Student: The target is a cell wall/vacuolar inhibitor of fructosidase 1-like protein from Trifolium: MFRIMKDKAFDTKGKIDTLISDILPRDPFVPKAPLVECNDLYESIIVADVTRAINALQGSPDLKLAESCANDANNKANICELKFKNGDSPLTDDNSDMNDAAKLAAAIVRVSNH

The starting binder is a nanobody, numbered sequentially along its chain: QVQLVESGGGLVQAGASLRLSCAASGSISDDNIKGVGWYRQAPGKQRELVAAIYPKVRYTNYADSVKGRFTISRDRAKNMVYLQMNSLKPEDTAVYYCNFRYSSGGSEYDSWGQGTQVTVSS

The predicted pose of the binder on its target:
């Protein structure tokens, strides 16, 4: 349920790390400030949303909290994409995949919460 | 180590097209490639980035001055890197260099070709 969301969040964080460490120092046309903001946002997705949602589903599951975490991850991916000027985001596909994973996780939790 | 040979430069009129080629002597896994690109250096100026491919992160980027006119591409099977240059302007006049940045055996390498001259007359 939240494994796809977890995997995409970690994959995207790894891509941002590579862009900042390997590419940004040598490519002056890569937008630095949005990448740094997205780095912080994806760290927050991993710690405050993915980890918290997985913990919320253990024992007596808190389905409402798990859904809130998925929706928050979706929002943070949207905020990351919006930091870039039109057409200059290196993360458009990654943010879209994060949205899809978070929406799927939220939908599954919603169905389970009858 | 990877060796690079550029070709395809020449003298053309403004508005013309050229395709630069870069032949690489070995292959490196995309996971080890930090960047593949074209740089240029005009007389009295610093060498500047024109276009780059970053295969590890599936990202391609261009200098603002060439965006929409130039296209970088790779043929992995032929170990080639290309720069298609359309709508050439006199300010595109420079020596164009292929660059391949990569890791191998725990070391990092920054390989350059000899350069190919592009001259655009008005």
């Amino acid at each position: 349920m939240f494994r796809i969301m977890k995997d995409k969040a970690f994959d995207t964080k790894g891509k941002i790390d590579t862009l900042i460490s390997d590419i940004l120092p040598r490519d002056p046309f890569v937008p630095k400030a949005p990448l740094v903001e997205c780095n912080d946002l994806y760290e927050s997705i991993i710690v405050a949303d993915v980890t918290r949602a997985i913990n919320a589903l253990q024992g007596s599951p808190d389905l409402k909290l798990a859904e809130s975490c998925a929706n928050d991850a979706n929002n943070k991916a949207n905020i990351c994409e919006l930091k870039f000027k039109n057409g200059d985001s290196p993360l458009t596909d990654d943010n879209s995949d994060m949205n899809d994973a978070a929406k799927l996780a939220a939908a599954i939790v919603r169905v389970s919460n009858h | 180590q990877v060796q690079l040979v550029e070709s395809g430069g020449g003298l053309v009129q403004a508005g013309a097209s050229l395709r630069l080629s870069c032949a690489a002597s070995g292959s490196i896994s995309d996971d080890n490639i930090k960047g593949v690109g074209w740089y240029r250096q005009a007389p009295g100026k610093q060498r500047e980035l024109v276009a780059a491919i970053y295969p590890k992160v599936r990202y391609t980027n261009y200098a603002d001055s060439v965006k929409g006119r130039f296209t970088i591409s790779r043929d992995r099977a032929k170990n080639m890197v290309y720069l298609q240059m359309n709508s050439l302007k006199p300010e595109d006049t420079a020596v164009y260099y292929c660059n391949f940045r990569y890791s191998s055996g725990g070391s990092e390498y920054d390989s350059w070709g000899q350069g190919t001259q592009v001259t655009v007359s008005s």

Tutor: Structures and outcomes here are computed, not measured, with binding changes reflecting how a structure prediction model scores each interface.

Student: What do the binder edits Tyr54→Trp, Tyr59→Glu and Arg101→His do?

Tutor: They are predicted to be severely damaging. In the starting design, our incumbent, CDR2's Tyr54 lies against target Ile23 and hydrogen-bonds to target Asp27. Tyr59 rests on target Pro90, and CDR3's Arg101 on target Arg26. The candidate cannot be placed reliably, so its contacts are unknown.

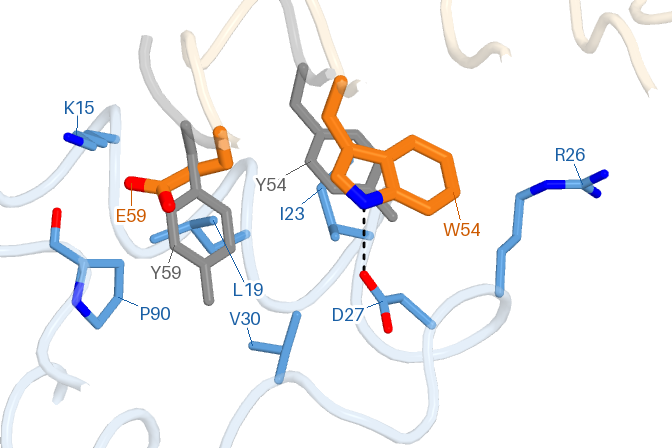
Binder edits Tyr54→Trp and Tyr59→Glu near target Ile23, Asp27 and Pro90, with old side chains gray, new ones orange and target residues blue. The close-ups each come from a single predicted structure, whose polar contacts are dashed; the text counts only contacts that most of the models share.

Student: What about Tyr54→Ser with Arg101→Asn?

Tutor: That candidate is far inferior by the score and has no dependable pose. Serine may be too short to reach target Ile23 and Asp27 as tyrosine does, but the edits cannot be separated.

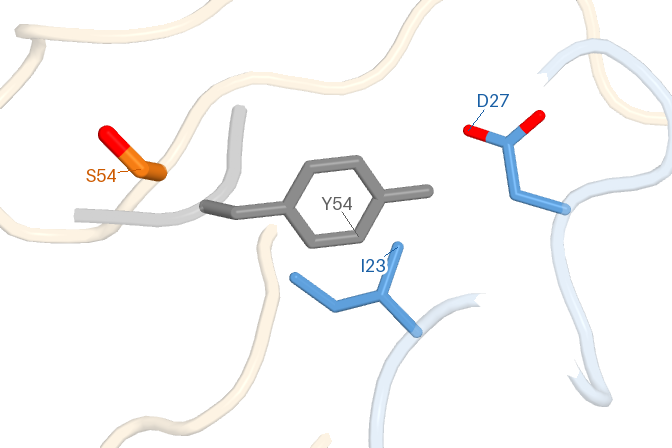
Tyr54→Ser, overlaid on the incumbent's pose, beside target Ile23 and Asp27.

Student: And Lys56→Tyr, Tyr59→Thr and Arg101→Gln?

Tutor: This is a poorer predicted binder. Binder position 56, previously without a stable contact, now meets target Thr18 and Ile23 and hydrogen-bonds to Asp22, while Gln101 hydrogen-bonds to target Arg26. However, position 59 trades target Pro90 for Leu19, and binder Val57 stops packing against target Lys15. The new contacts apparently do not repay the losses.

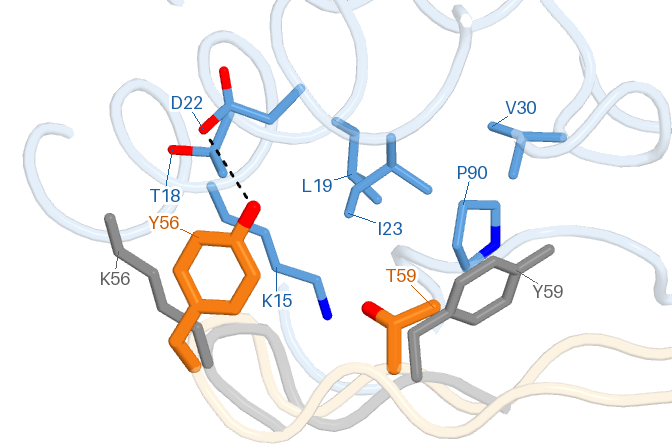
Tyr59→Thr and Lys56→Tyr among target Thr18, Leu19, Asp22, Ile23 and Pro90.

Student: How does Thr60→Ile with Arg101→Tyr fare?

Tutor: It is superior by the score and becomes the incumbent. Arg101 puts a positive charge beside the positive target Arg26, whereas tyrosine keeps the packing without the repulsion. That is a plausible cause, though Ile60 could contribute indirectly despite having no lasting target contact. Elsewhere, binder Lys67 gains a salt bridge to target Asp88, and binder Glu108 approaches the like-charged target Asp22.

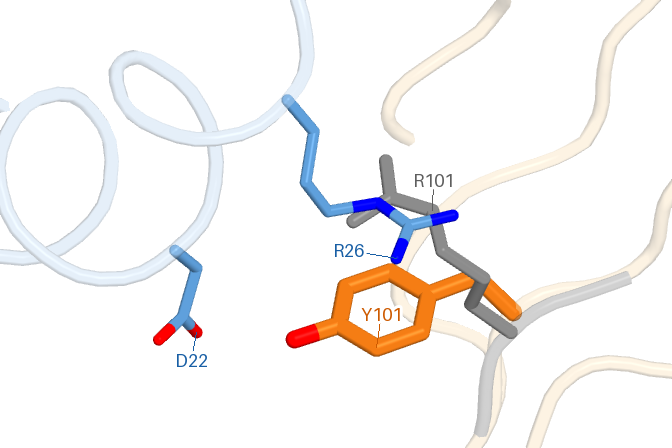
Arg101→Tyr beside target Asp22 and Arg26.

Student: What follows from Arg58→Asp, Tyr101→Arg and Ser104→Tyr?

Tutor: The candidate is inferior by the score. Arg101 hydrogen-bonds to the backbone of target Asp22 but again brings positive charge to target Arg26, a likely cost. The pose shifts, and binder Asn61 loses its hydrogen bonds to target Asp27 and the Phe29 backbone. Neither Asp58 nor Tyr104 engages the target consistently.

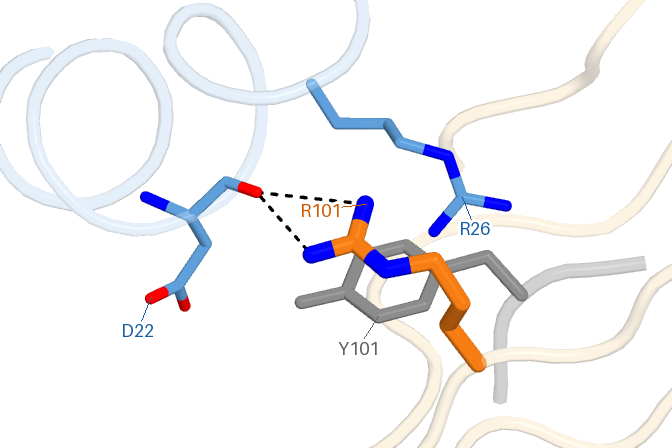
Tyr101→Arg beside target Asp22 and Arg26.

Student: What about Tyr54→Asn, Arg58→Pro and Tyr59→Asn?

Tutor: They give a much poorer predicted binder, with no trustworthy placement. The rings covering target Ile23, Leu19 and Pro90 give way to small polar groups. Arg58 only grazes the target, but proline there could distort CDR2.

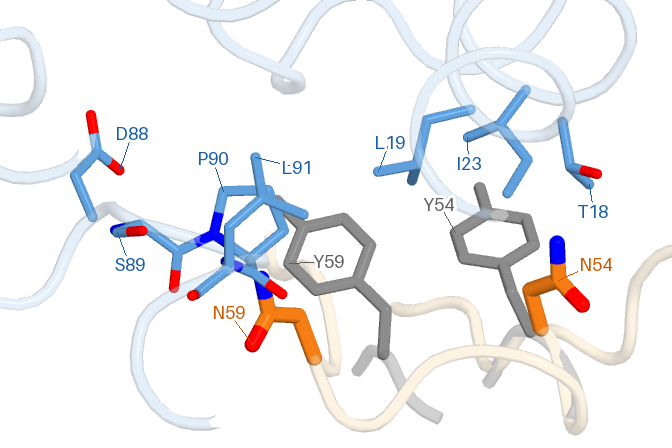
Tyr59→Asn and Tyr54→Asn, overlaid on the incumbent's pose, near target Leu19, Ile23 and Pro90.

Student: And Ile28→Val, Asp30→Glu and Tyr59→Trp?

Tutor: These are predicted to be advantageous, and all carry forward. Tyr59 touches target Leu19 and Pro90; the larger tryptophan keeps those and reaches target Val30 and Pro31, covering more nonpolar surface. Binder Leu49 also gains target Pro28, and binder Val57 gains target Ile23. The edited CDR1 positions, 28 and 30, make no persistent contact before or after, so Trp59 is the likeliest contributor, although it is not tested alone.

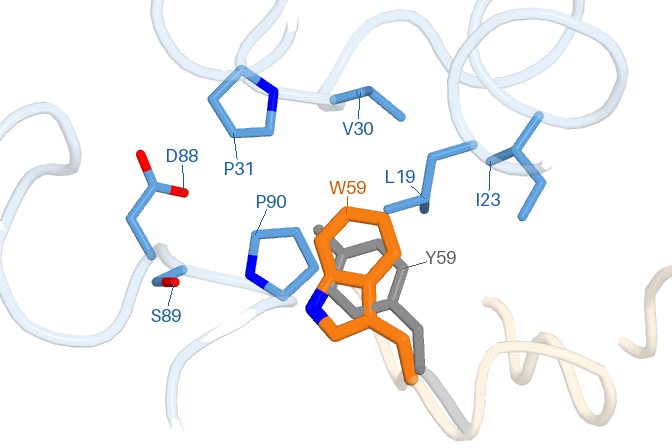
Tyr59→Trp among target Leu19, Val30, Pro31 and Pro90.

Student: How do Arg58→Asp, Tyr101→Trp and Ser107→Arg do?

Tutor: They make a better predicted binder, which becomes the incumbent. Tyr101 lies against target Arg26 alone, while Trp101 extends across Asp22 and Ile23 of the same target helix. A broad, uncharged ring can suit both arginine's flat end and neighboring nonpolar atoms. Asp58 just brushes target Lys15, Arg107 has no regular partner, and binder Leu49 loses target Pro28. The contacts point to Trp101 without isolating it.

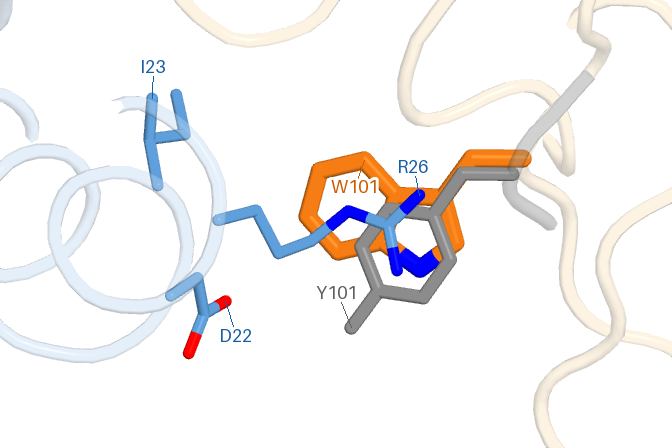
Tyr101→Trp beside target Asp22, Ile23 and Arg26.

Student: What happens with Tyr54→Arg and Asp110→Thr?

Tutor: The pair is predicted to be highly damaging. No reliable pose emerges, but the edits remove both the ring at target Ile23 and Asp27 and the binder carboxylate that forms a salt bridge with target Arg26.

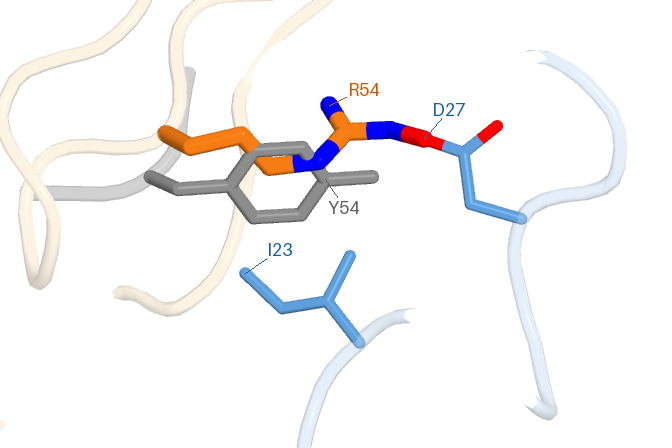
Tyr54→Arg near target Ile23 and Asp27.

Student: Suppose Tyr54→Arg comes with Val57→Thr and Asp110→Glu?

Tutor: That is also far inferior by the score, and its placement is uncertain. Glutamate preserves the charge at 110, yet Tyr54 is still missing. Threonine also puts a hydroxyl where Val57 nestles against target Lys15, Thr18, Leu19 and Ile23, which may be unfavorable.

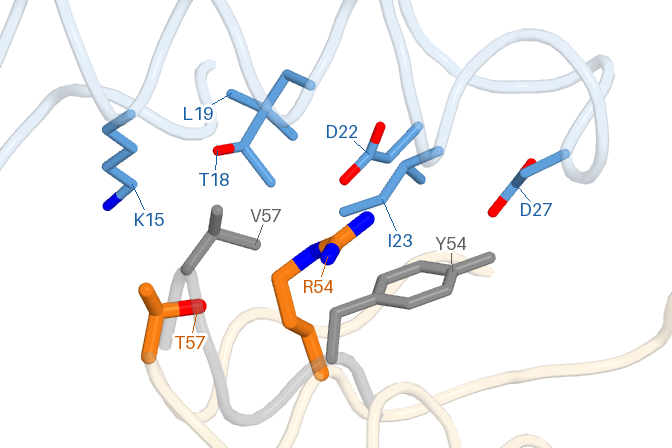
Val57→Thr and Tyr54→Arg, overlaid on the incumbent's pose, near target Lys15, Leu19, Ile23 and Asp27.

Student: And Tyr54→Arg with Trp101→Phe?

Tutor: It is a much poorer predicted binder. Arg54 still touches target Ile23 and forms a salt bridge with Asp27, but sits near the positive target Arg26. Phe101 keeps only target Arg26, giving up Asp22 and Ile23. Repulsion and reduced packing may outweigh the salt bridge.

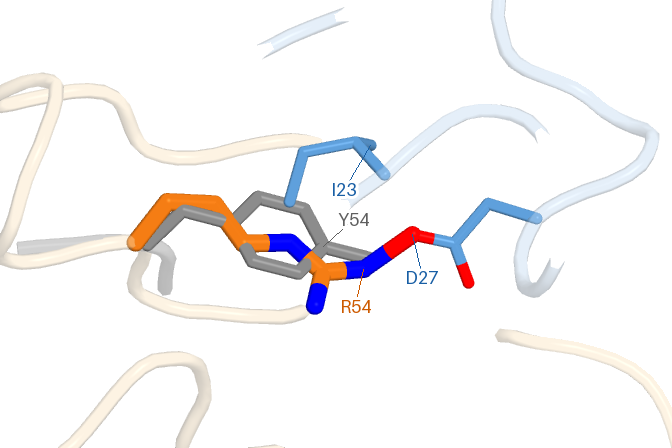
Tyr54→Arg beside target Ile23 and Asp27.

Student: What do Tyr54→Phe and Asn61→Asp do?

Tutor: By the score, they are greatly inferior. Phe54 retains the packing but lacks the hydroxyl that bonds to target Asp27. Asp61 loses asparagine's hydrogen bonds to target Asp27 and the Phe29 backbone, and sets a negative charge beside that aspartate. Together, these suggest that target Asp27 favors hydrogen-bond donors.

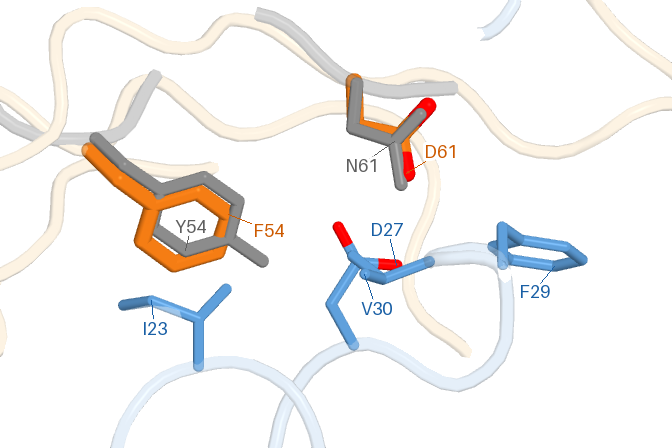
Asn61→Asp and Tyr54→Phe near target Ile23, Asp27 and Phe29.

Student: How about Trp59→Tyr and Trp101→Arg?

Tutor: Restoring those starting residues is predicted to be very damaging. Tyr59 touches target Phe29 and Pro90 but leaves Leu19, Val30 and Pro31. Arg101 bonds to the backbone of target Asp22, but loses Ile23 and faces the like charge of Arg26. Binder Asn61 also loses its hydrogen bonds. This supports the value of the tryptophans as a pair.

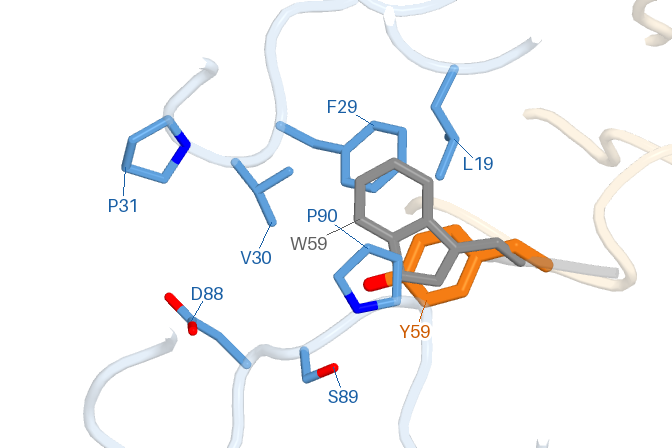
Trp59→Tyr among target Leu19, Phe29, Val30, Pro31 and Pro90.

Student: What comes of Tyr54→Arg, Asp58→Phe and Asp110→Gly?

Tutor: A far poorer predicted binder results. The nanobody shifts, with Arg54 pairing with target Asp27 and touching Leu24 instead of Ile23. Gly110 cannot keep the salt bridge to target Arg26, Phe58 finds no stable partner, and binder Val57 loses its backbone hydrogen bond to target Lys15.

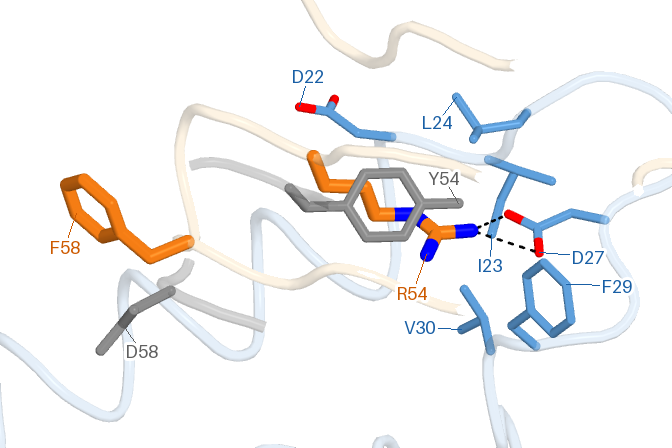
Tyr54→Arg and Asp58→Phe with target Ile23, Leu24 and Asp27.

Student: And Tyr54→Trp with Asn99→Ala?

Tutor: This candidate is far inferior by the score. The local contacts do not readily explain it: Trp54 keeps the packing and the hydrogen bond to target Asp27 and adds target Arg26, which Asn99 only skims and Ala99 misses. Elsewhere, binder Trp59 loses target Pro31, and binder Asn61 and Asp64 lose target Phe29, so the bulkier ring may unsettle its neighbors.

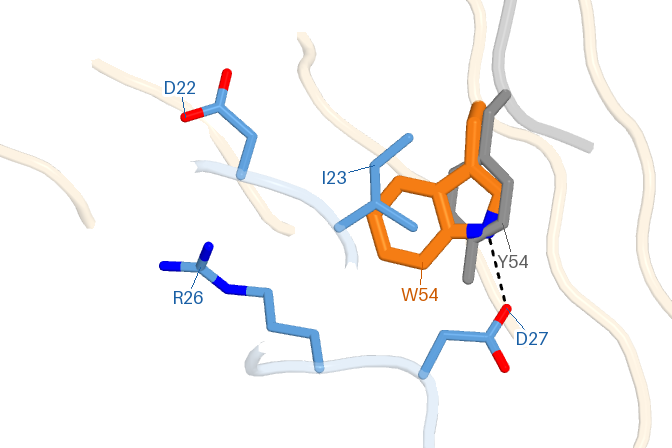
Tyr54→Trp beside target Ile23, Arg26 and Asp27.

Student: What about Val57→Trp, Asn61→Gly and Trp101→Asp?

Tutor: They are predicted to be severely damaging, leaving no credible pose. Tryptophan may crowd valine's site on the target helix, glycine removes the amide that bonds to target Asp27, and aspartate gives up the broad ring, even though its charge complements target Arg26.

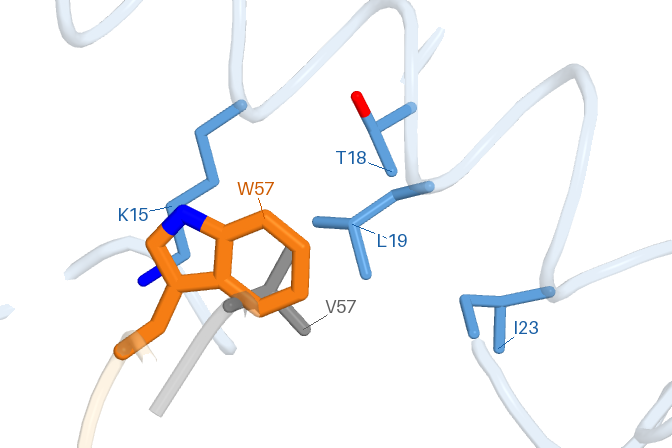
Val57→Trp near target Lys15, Thr18, Leu19 and Ile23.

Student: How do Val57→Tyr and Trp59→Val compare?

Tutor: They make a much poorer predicted binder. Tyr57 gains a hydrogen bond to target Asp22 but loses target Leu19 and Lys15, including the backbone hydrogen bond. Val59 reaches only target Pro90. Neither position now covers target Leu19, suggesting that the placement of large and small side chains matters.

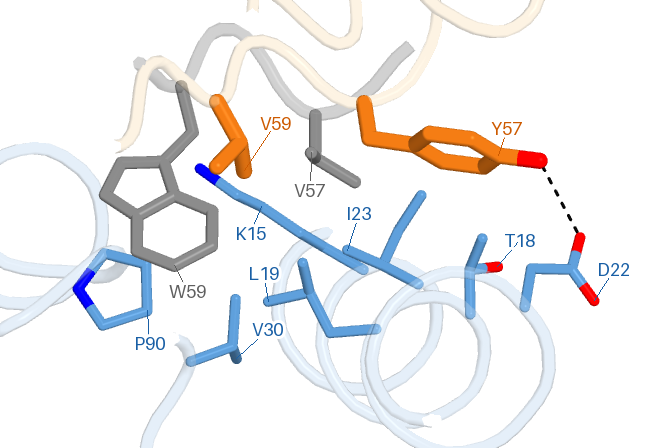
Val57→Tyr and Trp59→Val among target Lys15, Leu19, Asp22 and Pro90.

Student: And Lys34→Leu with Trp101→Phe?

Tutor: The pair is inferior by the score. Leucine drops CDR1's salt bridge to target Asp22, while phenylalanine retains target Arg26 but loses Asp22 and Ile23. Either loss could account for the decline.

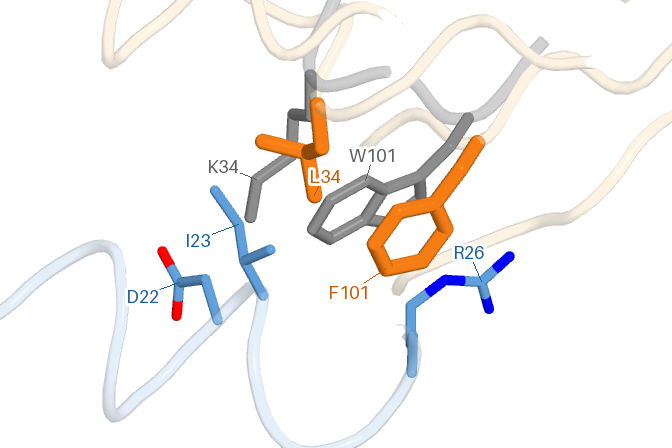
Trp101→Phe and Lys34→Leu beside target Asp22, Ile23 and Arg26.

Student: What do Lys34→Arg, Trp101→Tyr and Asp110→Ala give?

Tutor: A far poorer predicted binder, whose pose is too uncertain to read. Position 34 stays positive and 101 stays aromatic, so losing Asp110's salt bridge to target Arg26 is a reasonable suspect, though the other edits may contribute.

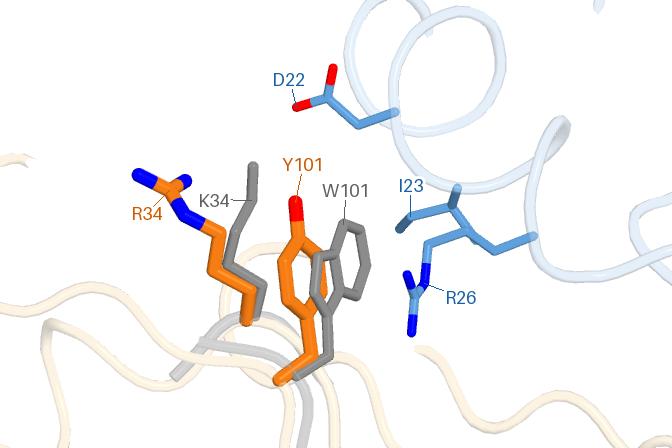
Trp101→Tyr and Lys34→Arg, overlaid on the incumbent's pose, near target Asp22, Ile23 and Arg26.

Student: Which design is best overall?

Tutor: The incumbent, which differs from the start by Ile28→Val, Asp30→Glu, Arg58→Asp, Tyr59→Trp, Thr60→Ile, Arg101→Trp and Ser107→Arg. It is far superior to the start by the score, with a confidently predicted interface. Its sequence is: QVQLVESGGGLVQAGASLRLSCAASGSVSEDNIKGVGWYRQAPGKQRELVAAIYPKVDWINYADSVKGRFTISRDRAKNMVYLQMNSLKPEDTAVYYCNFWYSSGGREYDSWGQGTQVTVSS

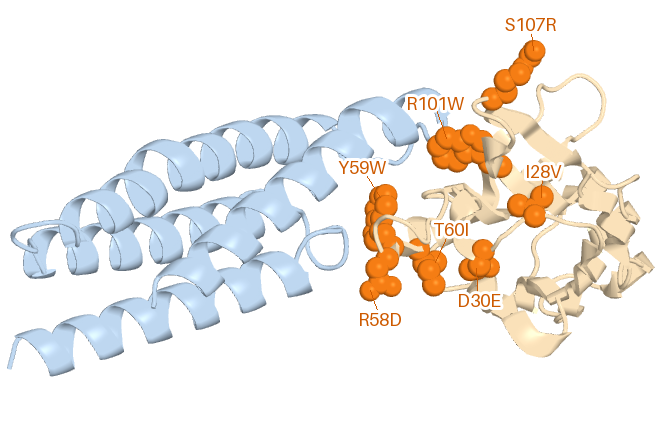
The final complex, with the target pale blue, the binder pale orange and side chains that differ from the start as orange spheres.

Student: So what does this target want from a binder?

Tutor: The predictions favor broad aromatic surfaces at binder positions 59 and 101: tryptophan over target Leu19, Val30, Pro31 and Pro90, and tryptophan across target Asp22, Ile23 and Arg26. They favor compact Val57 against the target helix, and the neutral donors Tyr54 and Asn61 facing target Asp27. Around these, binder Lys34, Lys67 and Asp110 form salt bridges with target Asp22, Asp88 and Arg26, respectively. The binder's framework adds packing, with Leu49 against target Asp27, and Ala63 and Asp64 against target Phe29.

They argue against arginine at binder positions 54 or 101, negative charge at 61, bulky rings at 57, small side chains at 59, and giving up the salt bridges. Every candidate replacing Tyr54 is far inferior by the score, even with another aromatic residue. Because edits always come in combination, each of these preferences remains an inference about predicted binding.